Client: The target is a Tetratrico peptide repeat group 5 domain-containing protein from a marine sediment metagenome, possibly just one domain: MPNLTEQKRKANELRKAGNCKEALLLYRNLWKETGDKFDGAGFLHCLRKLELFDEAIVLADELIVKYPNFQNAFFVLIDSNYS

The starting binder is a nanobody: QVQLVESGGGLVQPGGSLRLSCAASGFTFSLSAMNWYRQVPGQGLEWVTSIVTSGTTVYADSVKGRFTVSRDNPKSTVSLQMNSLKPEDTGVYYCMALERSREFKNHWGQGTQVTVSS

Folding the sequences together gives this model.
Amino acid sequence: MPNLTEQKRKANELRKAGNCKEALLLYRNLWKETGDKFDGAGFLHCLRKLELFDEAIVLADELIVKYPNFQNAFFVLIDSNYS
Amino acid sequence: QVQLVESGGGLVQPGGSLRLSCAASGFTFSLSAMNWYRQVPGQGLEWVTSIVTSGTTVYADSVKGRFTVSRDNPKSTVSLQMNSLKPEDTGVYYCMALERSREFKNHWGQGTQVTVSS
């Protein structure tokens, strides 16, 4: 049973390697379990790269409601920082 | 061409009310989260409230209970009802759209002045 720290590390590695399809599976669970803004950012990044726009809109709504003060830096900065 | 045009600003006494409106065009309004920000004299830009695509609203603590944001998707407008206004609410109010795109483009209006003063 992988712990959340290992899931986060693997998700980040897969995303950086361009494997957003596999990273998405991990980020979906991480977001559900942690609600952490950076796990949400990784999840949103993968949804956008895979052009899953309906899900991306839903997640973006959730991120804005939970982290409203982070939204400009969150969406722009996180794309830069996750590469 | 994206446009956001704010209106409804003005001079009002403390305790008064104002209703701001933001008319949007040039993008898919119903798929965009809409936001109000304000520029308070001597301070940076401050987030005030958001209304997301589902209609869920969230407010800065300083305006909770006094301000109400709403959207009208058929008319592509977002509104801000401001009650119990205080001198601290004085500033330029900006409408901002977070457009769904690969780059998450933010679109800003030109702003409308709100002045709360005796």
């Amino acid at each position: 049973m992988p712990n959340l720290t290992e899931q986060k590390r693997k998700a980040n590695e897969l995303r950086k390697a361009g494997n957003c399809k596999e990273a998405l599976l991990l980020y979906r669970n991480l977001w559900k379990e942690t609600g952490d803004k950076f796990d949400g950012a990784g999840f949103l990044h993968c949804l956008r790269k895979l052009e899953l726009f309906d899900e991306a809109i839903v997640l973006a709504d959730e991120l804005i409601v939970k982290y409203p003060n982070f939204q400009n830096a969150f969406f722009v900065l996180i794309d830069s920082n996750y590469s | 061409q994206v446009q956001l045009v704010e209106s409804g600003g003005g001079l009002v006494q403390p305790g008064g009310s104002l209703r701001l409106s933001c008319a949007a065009s040039g993008f898919t309004f119903s798929l965009s989260a809409m936001n109000w920000y304000r520029q308070v004299p001597g301070q940076g830009l401050e987030w005030v409230t958001s209304i997301v695509t589902s209609g869920t609203t969230v407010y800065a603590d300083s305006v909770k209970g006094r301000f109400t944001v709403s959207r009208d998707n058929p008319k592509s407008t977002v509104s801000l009802q401001m009650n119990s206004l205080k001198p601290e609410d004085t500033g330029v109010y900006y409408c901002m759209a977070l457009e769904r795109s690969r780059e998450f483009k933010n679109h800003w209006g030109q702003g409308t002045q709100v002045t709360v003063s005796s």

Where do they meet?

Consultant: On a mostly helical target surface, where hydrophobic Phe53, Ile57, Ile64, Val65, Pro68 and Phe75 lie among polar Arg48, Asp61, Gln71 and Asn72. The binder mainly uses CDR2 and CDR3. Numbering is sequential along each chain, not an antibody scheme. All structures and binding changes here are model predictions, not observations.

Client: What is the effect of editing binder Ser101 to Gly?

Consultant: Predicted binding is essentially unaltered, so the parent sequence stays. This CDR3 serine has no steady target contact, and glycine only grazes target Phe53.

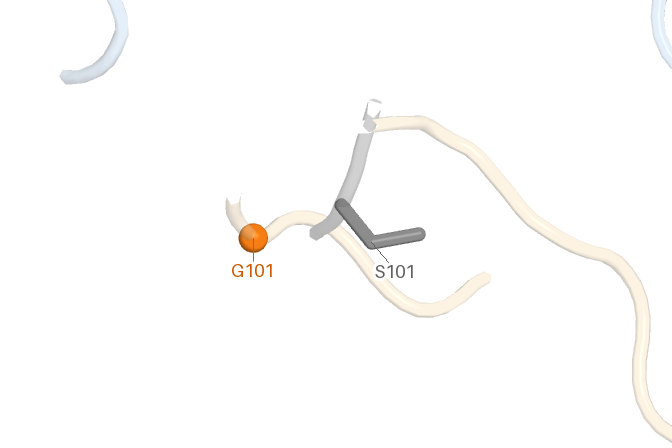
Ser101 to Gly, with no target residue near enough to draw; close-ups show old side chains gray, new ones orange and target residues blue. Here and below, any dashes link polar atoms that lie close in one sampled model; the text follows the consensus of the predictions, so the two can differ.

Client: Which binds more strongly, the parent sequence or Ser50 to Gln?

Consultant: The parent sequence, by a wide predicted margin. Ser50 in CDR2 hydrogen-bonds to target Gln71, while the variant has no reliable pose. The longer glutamine may not fit.

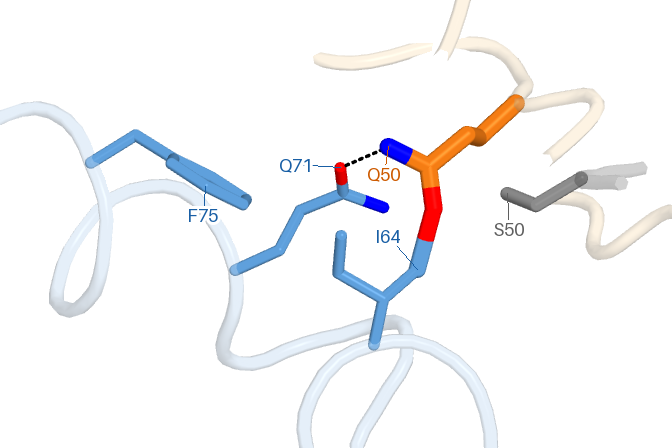
Ser50 to Gln, with target Ile64, Gln71 and Phe75.

Client: Is binding lower or higher after Thr53 to Asp with Glu103 to Trp?

Consultant: Lower, in the prediction. Thr53 in CDR2 packs against target Ile57 and Asp61 and hydrogen-bonds to Asp61 through backbone and side chain. Glu103 in CDR3 only brushes target Arg48. Aspartate could repel Asp61, but the variant's pose is uncertain and neither edit is isolated.

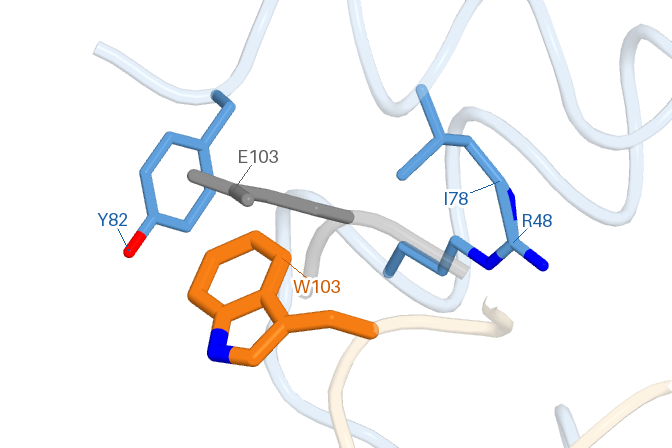
Glu103 to Trp, with target Arg48, Ile78 and Tyr82.

Client: How would Arg102 to Gly with Phe104 to Trp change the interaction?

Consultant: It likely wouldn't, so neither CDR3 edit is kept. Position 102 loses its backbone hydrogen bond to target Arg48. Trp104 retains phenylalanine's packing on target Arg48 and Phe75 and adds Leu44, Ala56, Ile57 and Ala60. A gain may be offsetting a loss.

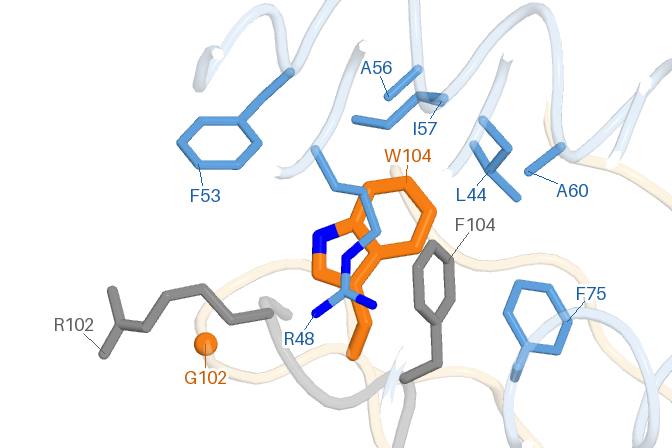
Phe104 to Trp and Arg102 to Gly, with target residues including Arg48, Ile57 and Phe75.

Client: What do Ala33 to Leu and Thr53 to Ser do?

Consultant: Predicted binding suffers badly, and no dependable pose emerges. Ala33 in CDR1 just reaches target Ile64, so leucine might crowd it. Serine keeps threonine's hydroxyl but lacks its methyl group for packing. Either edit could be responsible.

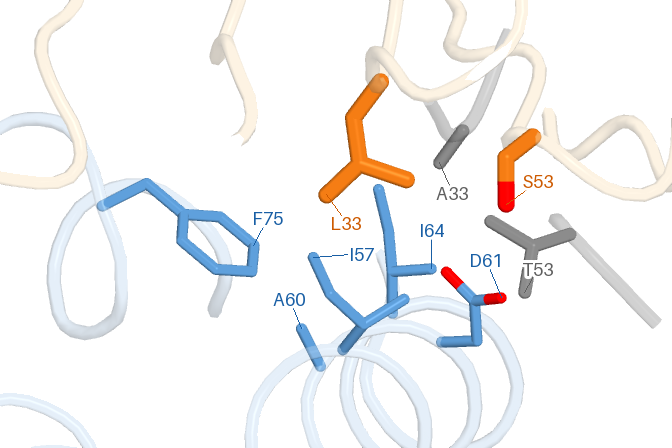
Thr53 to Ser and Ala33 to Leu, with target residues including Ile57, Asp61 and Ile64.

Client: How does Thr56 to Glu with Asn106 to Phe rank?

Consultant: The variant appears stronger and becomes the parent sequence. Position 56 in CDR2 rests on target Val65 either way. In CDR3, position 106 trades a hydrogen bond to target Asn72 for packing across Gln71, Asn72, Phe75 and Val76, while binder Phe104 gains target Ala60. Covering more hydrophobic surface plausibly helps, though Glu56 may contribute.

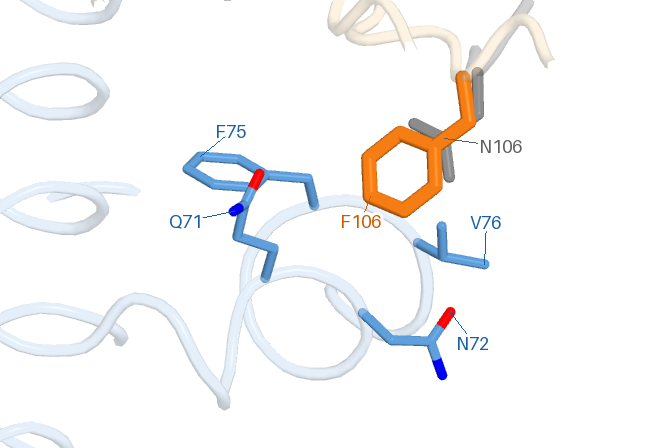
Asn106 to Phe, with target Gln71, Asn72, Phe75 and Val76.

Client: Does binding rise or fall with Asn35 to Tyr and Phe104 to Leu?

Consultant: It is predicted to fall sharply. Asn35 in CDR1 hydrogen-bonds to target Gln71, and Phe104 lies against target Leu44, Arg48, Ala60 and Phe75. The variant cannot be placed confidently, so crowding by tyrosine and poorer filling by leucine are only possibilities.

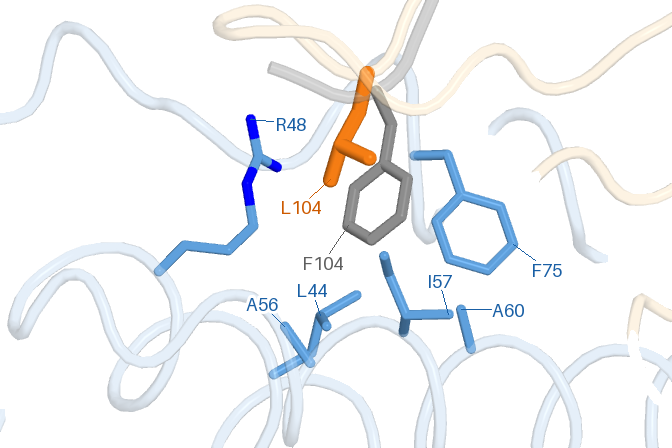
Phe104 to Leu, laid onto the parent sequence's pose, with target residues including Leu44, Arg48 and Phe75.

Client: How would Ser54 to Asn with Leu98 to Lys affect things?

Consultant: They would be expected to weaken binding greatly. Position 54 in CDR2 skims target Asp61 before and after. Lys98 in CDR3 keeps leucine's contact with target Phe75 and adds a hydrogen bond to Gln71, but binder Phe104 and Phe106 each lose some packing. Burying a charge may cost more than that bond repays.

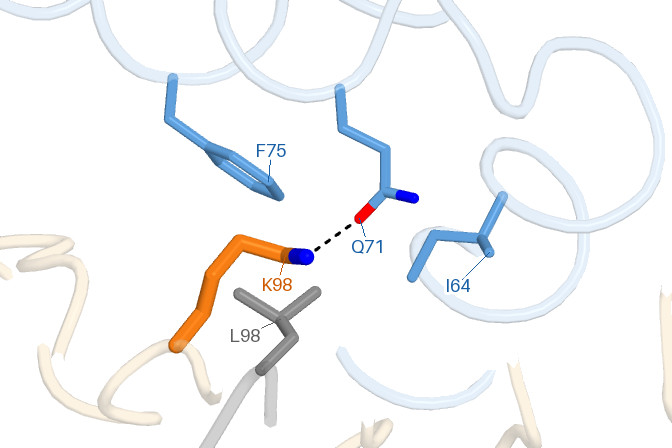
Leu98 to Lys, with target Ile64, Gln71 and Phe75.

Client: What is the effect of Ser50 to Asn with Thr53 to Leu?

Consultant: Modelled binding suffers severely, with no trustworthy pose. Ser50 here lightly touches target Ile64 and Gln71, and asparagine needs more room. Leucine lacks the hydroxyl that Thr53 offers target Asp61. Both could matter.

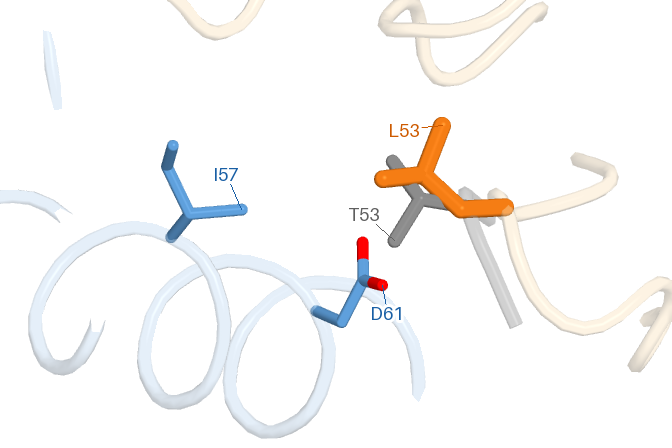
Thr53 to Leu, with target Ile57 and Asp61.

Client: Which is stronger, Phe106 to Met or the parent sequence?

Consultant: The variant is predicted to be stronger and becomes the parent sequence. Methionine keeps the packing on target Gln71, Asn72 and Val76 but drops Phe75, while binder Thr53 regains target Ile57. A flexible hydrophobic chain may settle better than a rigid ring, though the contacts alone don't establish that.

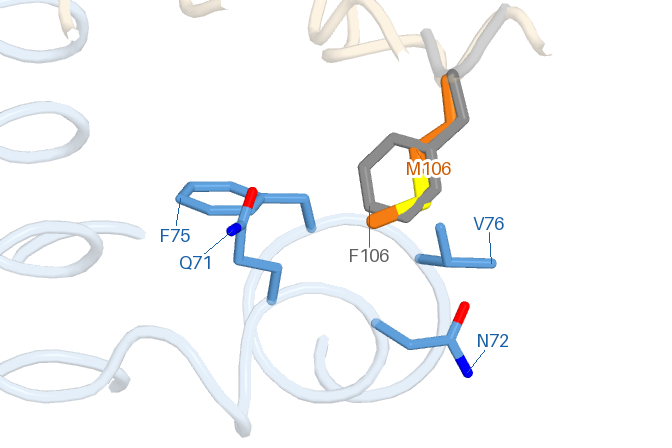
Phe106 to Met, with target Gln71, Asn72, Phe75 and Val76.

Client: Is binding lower or higher after Val58 to Met with Leu98 to Trp?

Consultant: Much lower, as computed. Position 58 in CDR2 keeps target Val65 but swaps Pro68 for Ile64. Position 98 leaves target Phe75 for Leu44, Ile64, Gln71 and Phe74. Despite a new salt bridge from binder Arg100 to target Asp61, CDR2 loses Thr53's packing on Ile57 and Ser54's backbone bond to Asp61. The added bulk may displace that loop.

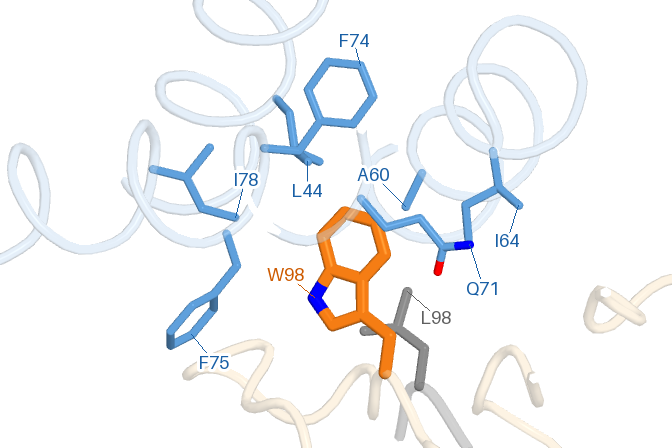
Leu98 to Trp, with target residues including Leu44, Ile64, Gln71 and Phe74.

Client: How would Ser101 to Val with Phe104 to Ser change the interaction?

Consultant: The model has them weakening it greatly. Position 101 still only grazes target Phe53. Ser104 keeps target Phe75 and hydrogen-bonds to Arg48 and Asp79, but loses the ring's packing on Arg48, Ala56 and Ala60. The same CDR2 contacts disappear too. Polar bonds seem a poor substitute for the ring, though valine's share is unknown.

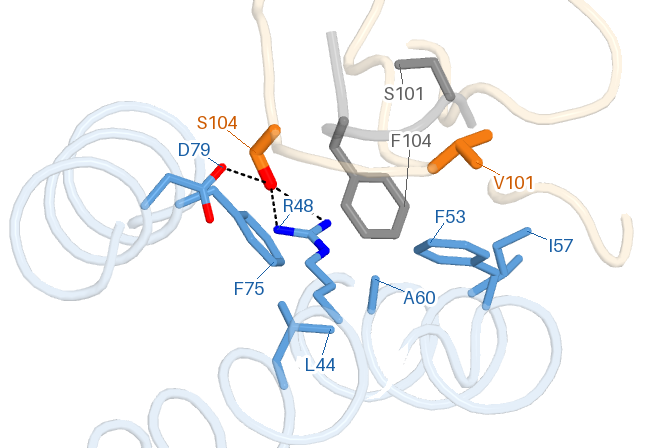
Phe104 to Ser and Ser101 to Val, with target residues including Arg48, Phe53 and Phe75.

Client: What do Arg100 to Leu and Ser101 to Gly do together?

Consultant: Predicted binding improves, and this becomes the parent sequence. Position 100 in CDR3 moves from target Ile57 to Ala60, and both new residues hydrogen-bond to target Arg48 through their backbones. Binder Phe104 exchanges target Ala56 and Ala60 for Ile78, and binder Glu103 no longer sits near the like-charged target Asp79. Gly101 alone was neutral earlier, so leucine or the combination probably reshapes the loop favorably.

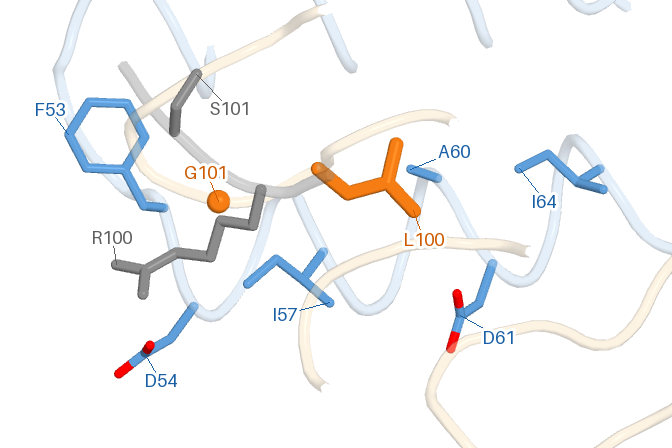
Arg100 to Leu and Ser101 to Gly, with target residues including Phe53, Ile57 and Ala60.

Client: How does Phe104 to Glu with Met106 to Arg rank?

Consultant: The parent sequence is predicted to bind more strongly. Glu104 keeps target Phe75 but loses Arg48 and Ile78. Arg106 hydrogen-bonds to target Asn72 and the Gln71 backbone, but gives up the Phe75 contact that methionine makes in this parent sequence. Charges probably suit this hydrophobic patch poorly.

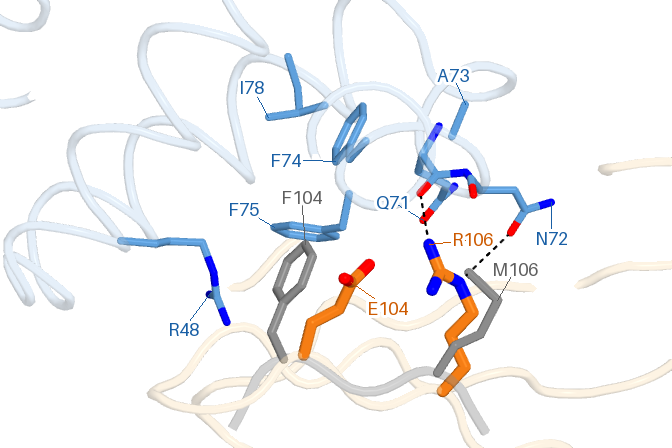
Phe104 to Glu and Met106 to Arg, with target residues including Arg48, Asn72 and Phe75.

Client: Is binding lower or higher with Thr53 to Pro?

Consultant: Far lower, in the prediction. Proline has neither a hydroxyl nor a backbone NH, and the hydrogen bonds to target Asp61 vanish along with the packing on Ile57. Binder Ser54 gains a bond to Asp61, but binder Glu56 brings its like charge close. This lone edit suggests threonine anchors the loop.

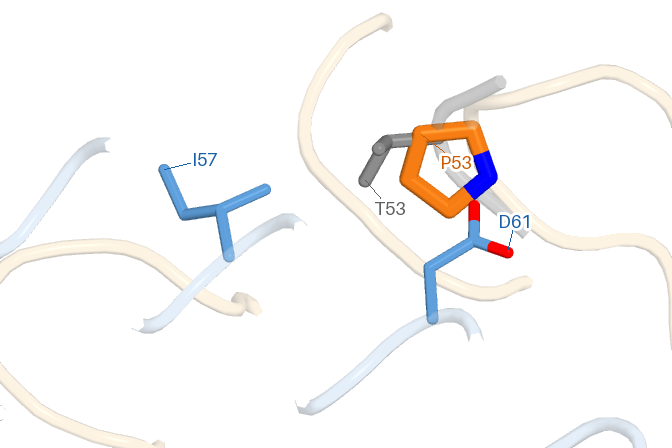
Thr53 to Pro, with target Ile57 and Asp61.

Client: How would Leu100 to Ile with Phe104 to Ala change binding?

Consultant: They would be expected to weaken it. Ile100 packs on target Ile57, Ala60 and Phe75 but loses the backbone bond to Arg48. Ala104 retains only target Phe75. A new salt bridge from binder Arg102 to target Glu51 apparently cannot compensate.

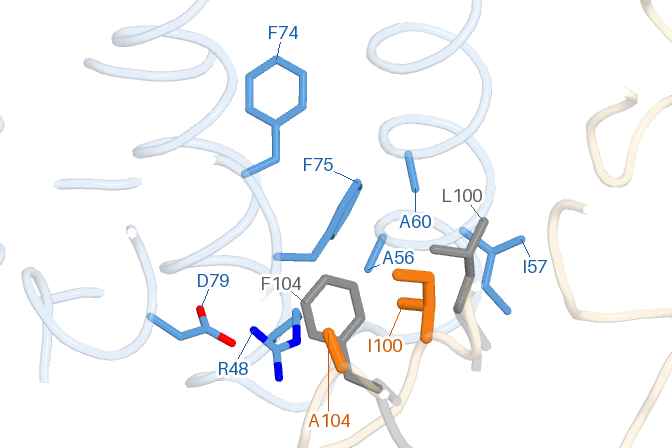
Leu100 to Ile and Phe104 to Ala, with target residues including Arg48, Ala60 and Phe75.

Client: What is the effect of Thr53 to Ile with Lys105 to Arg?

Consultant: Predicted binding suffers heavily. Isoleucine keeps target Ile57 and the backbone bond to Asp61, but loses the side-chain bond and packing there. Position 105 in CDR3 hardly reaches target Phe75 either way, and binder Leu100 loses its bond to target Arg48. The missing hydroxyl is a likely cause, though not isolated.

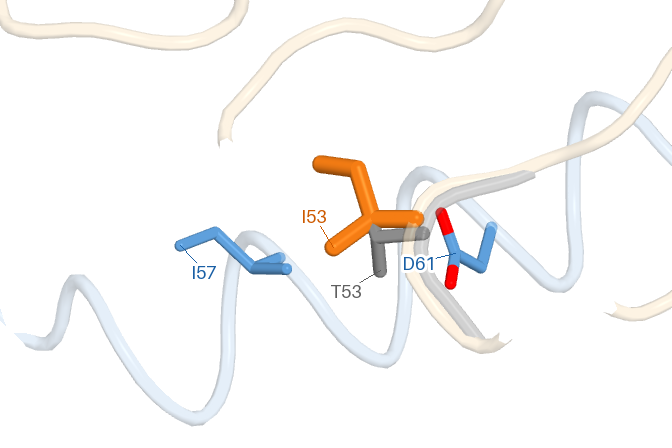
Thr53 to Ile, with target Ile57 and Asp61.

Client: Which design comes out best overall?

Consultant: The one carrying Glu56, Leu100, Gly101 and Met106, predicted to bind far better than the start, with a confidently modelled interface: QVQLVESGGGLVQPGGSLRLSCAASGFTFSLSAMNWYRQVPGQGLEWVTSIVTSGETVYADSVKGRFTVSRDNPKSTVSLQMNSLKPEDTGVYYCMALELGREFKMHWGQGTQVTVSS

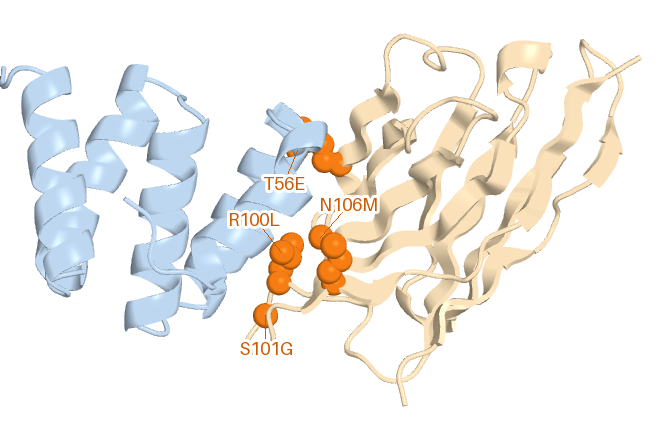
The final complex, with the target pale blue, the binder pale orange and side chains that differ from the start as orange spheres.

Client: So what does this target want from a binder?

Consultant: In CDR2, the predictions favor Thr53, which both hydrogen-bonds to target Asp61 and packs on Ile57. They favor a small Ser50 alongside Asn35 at target Gln71, while binder Trp47, Val52, Glu56 and Val58 cover the target's Ile64, Val65 and Pro68 patch.

In CDR3, they favor Leu100 and Gly101, with the backbone of residues 100 to 102 bonding to target Arg48. Position 104 appears to need a large aromatic against target Arg48, Phe75 and Ile78, and position 106 a hydrophobic chain, preferably methionine, over target Asn72 and Phe75.

They disfavor replacing Thr53, enlarging Ser50, shrinking Phe104, putting lysine or tryptophan at 98, and charging 104 and 106, although much of that evidence comes from paired edits. New hydrogen bonds or salt bridges do not rescue predicted binding in the variants that give up this packing.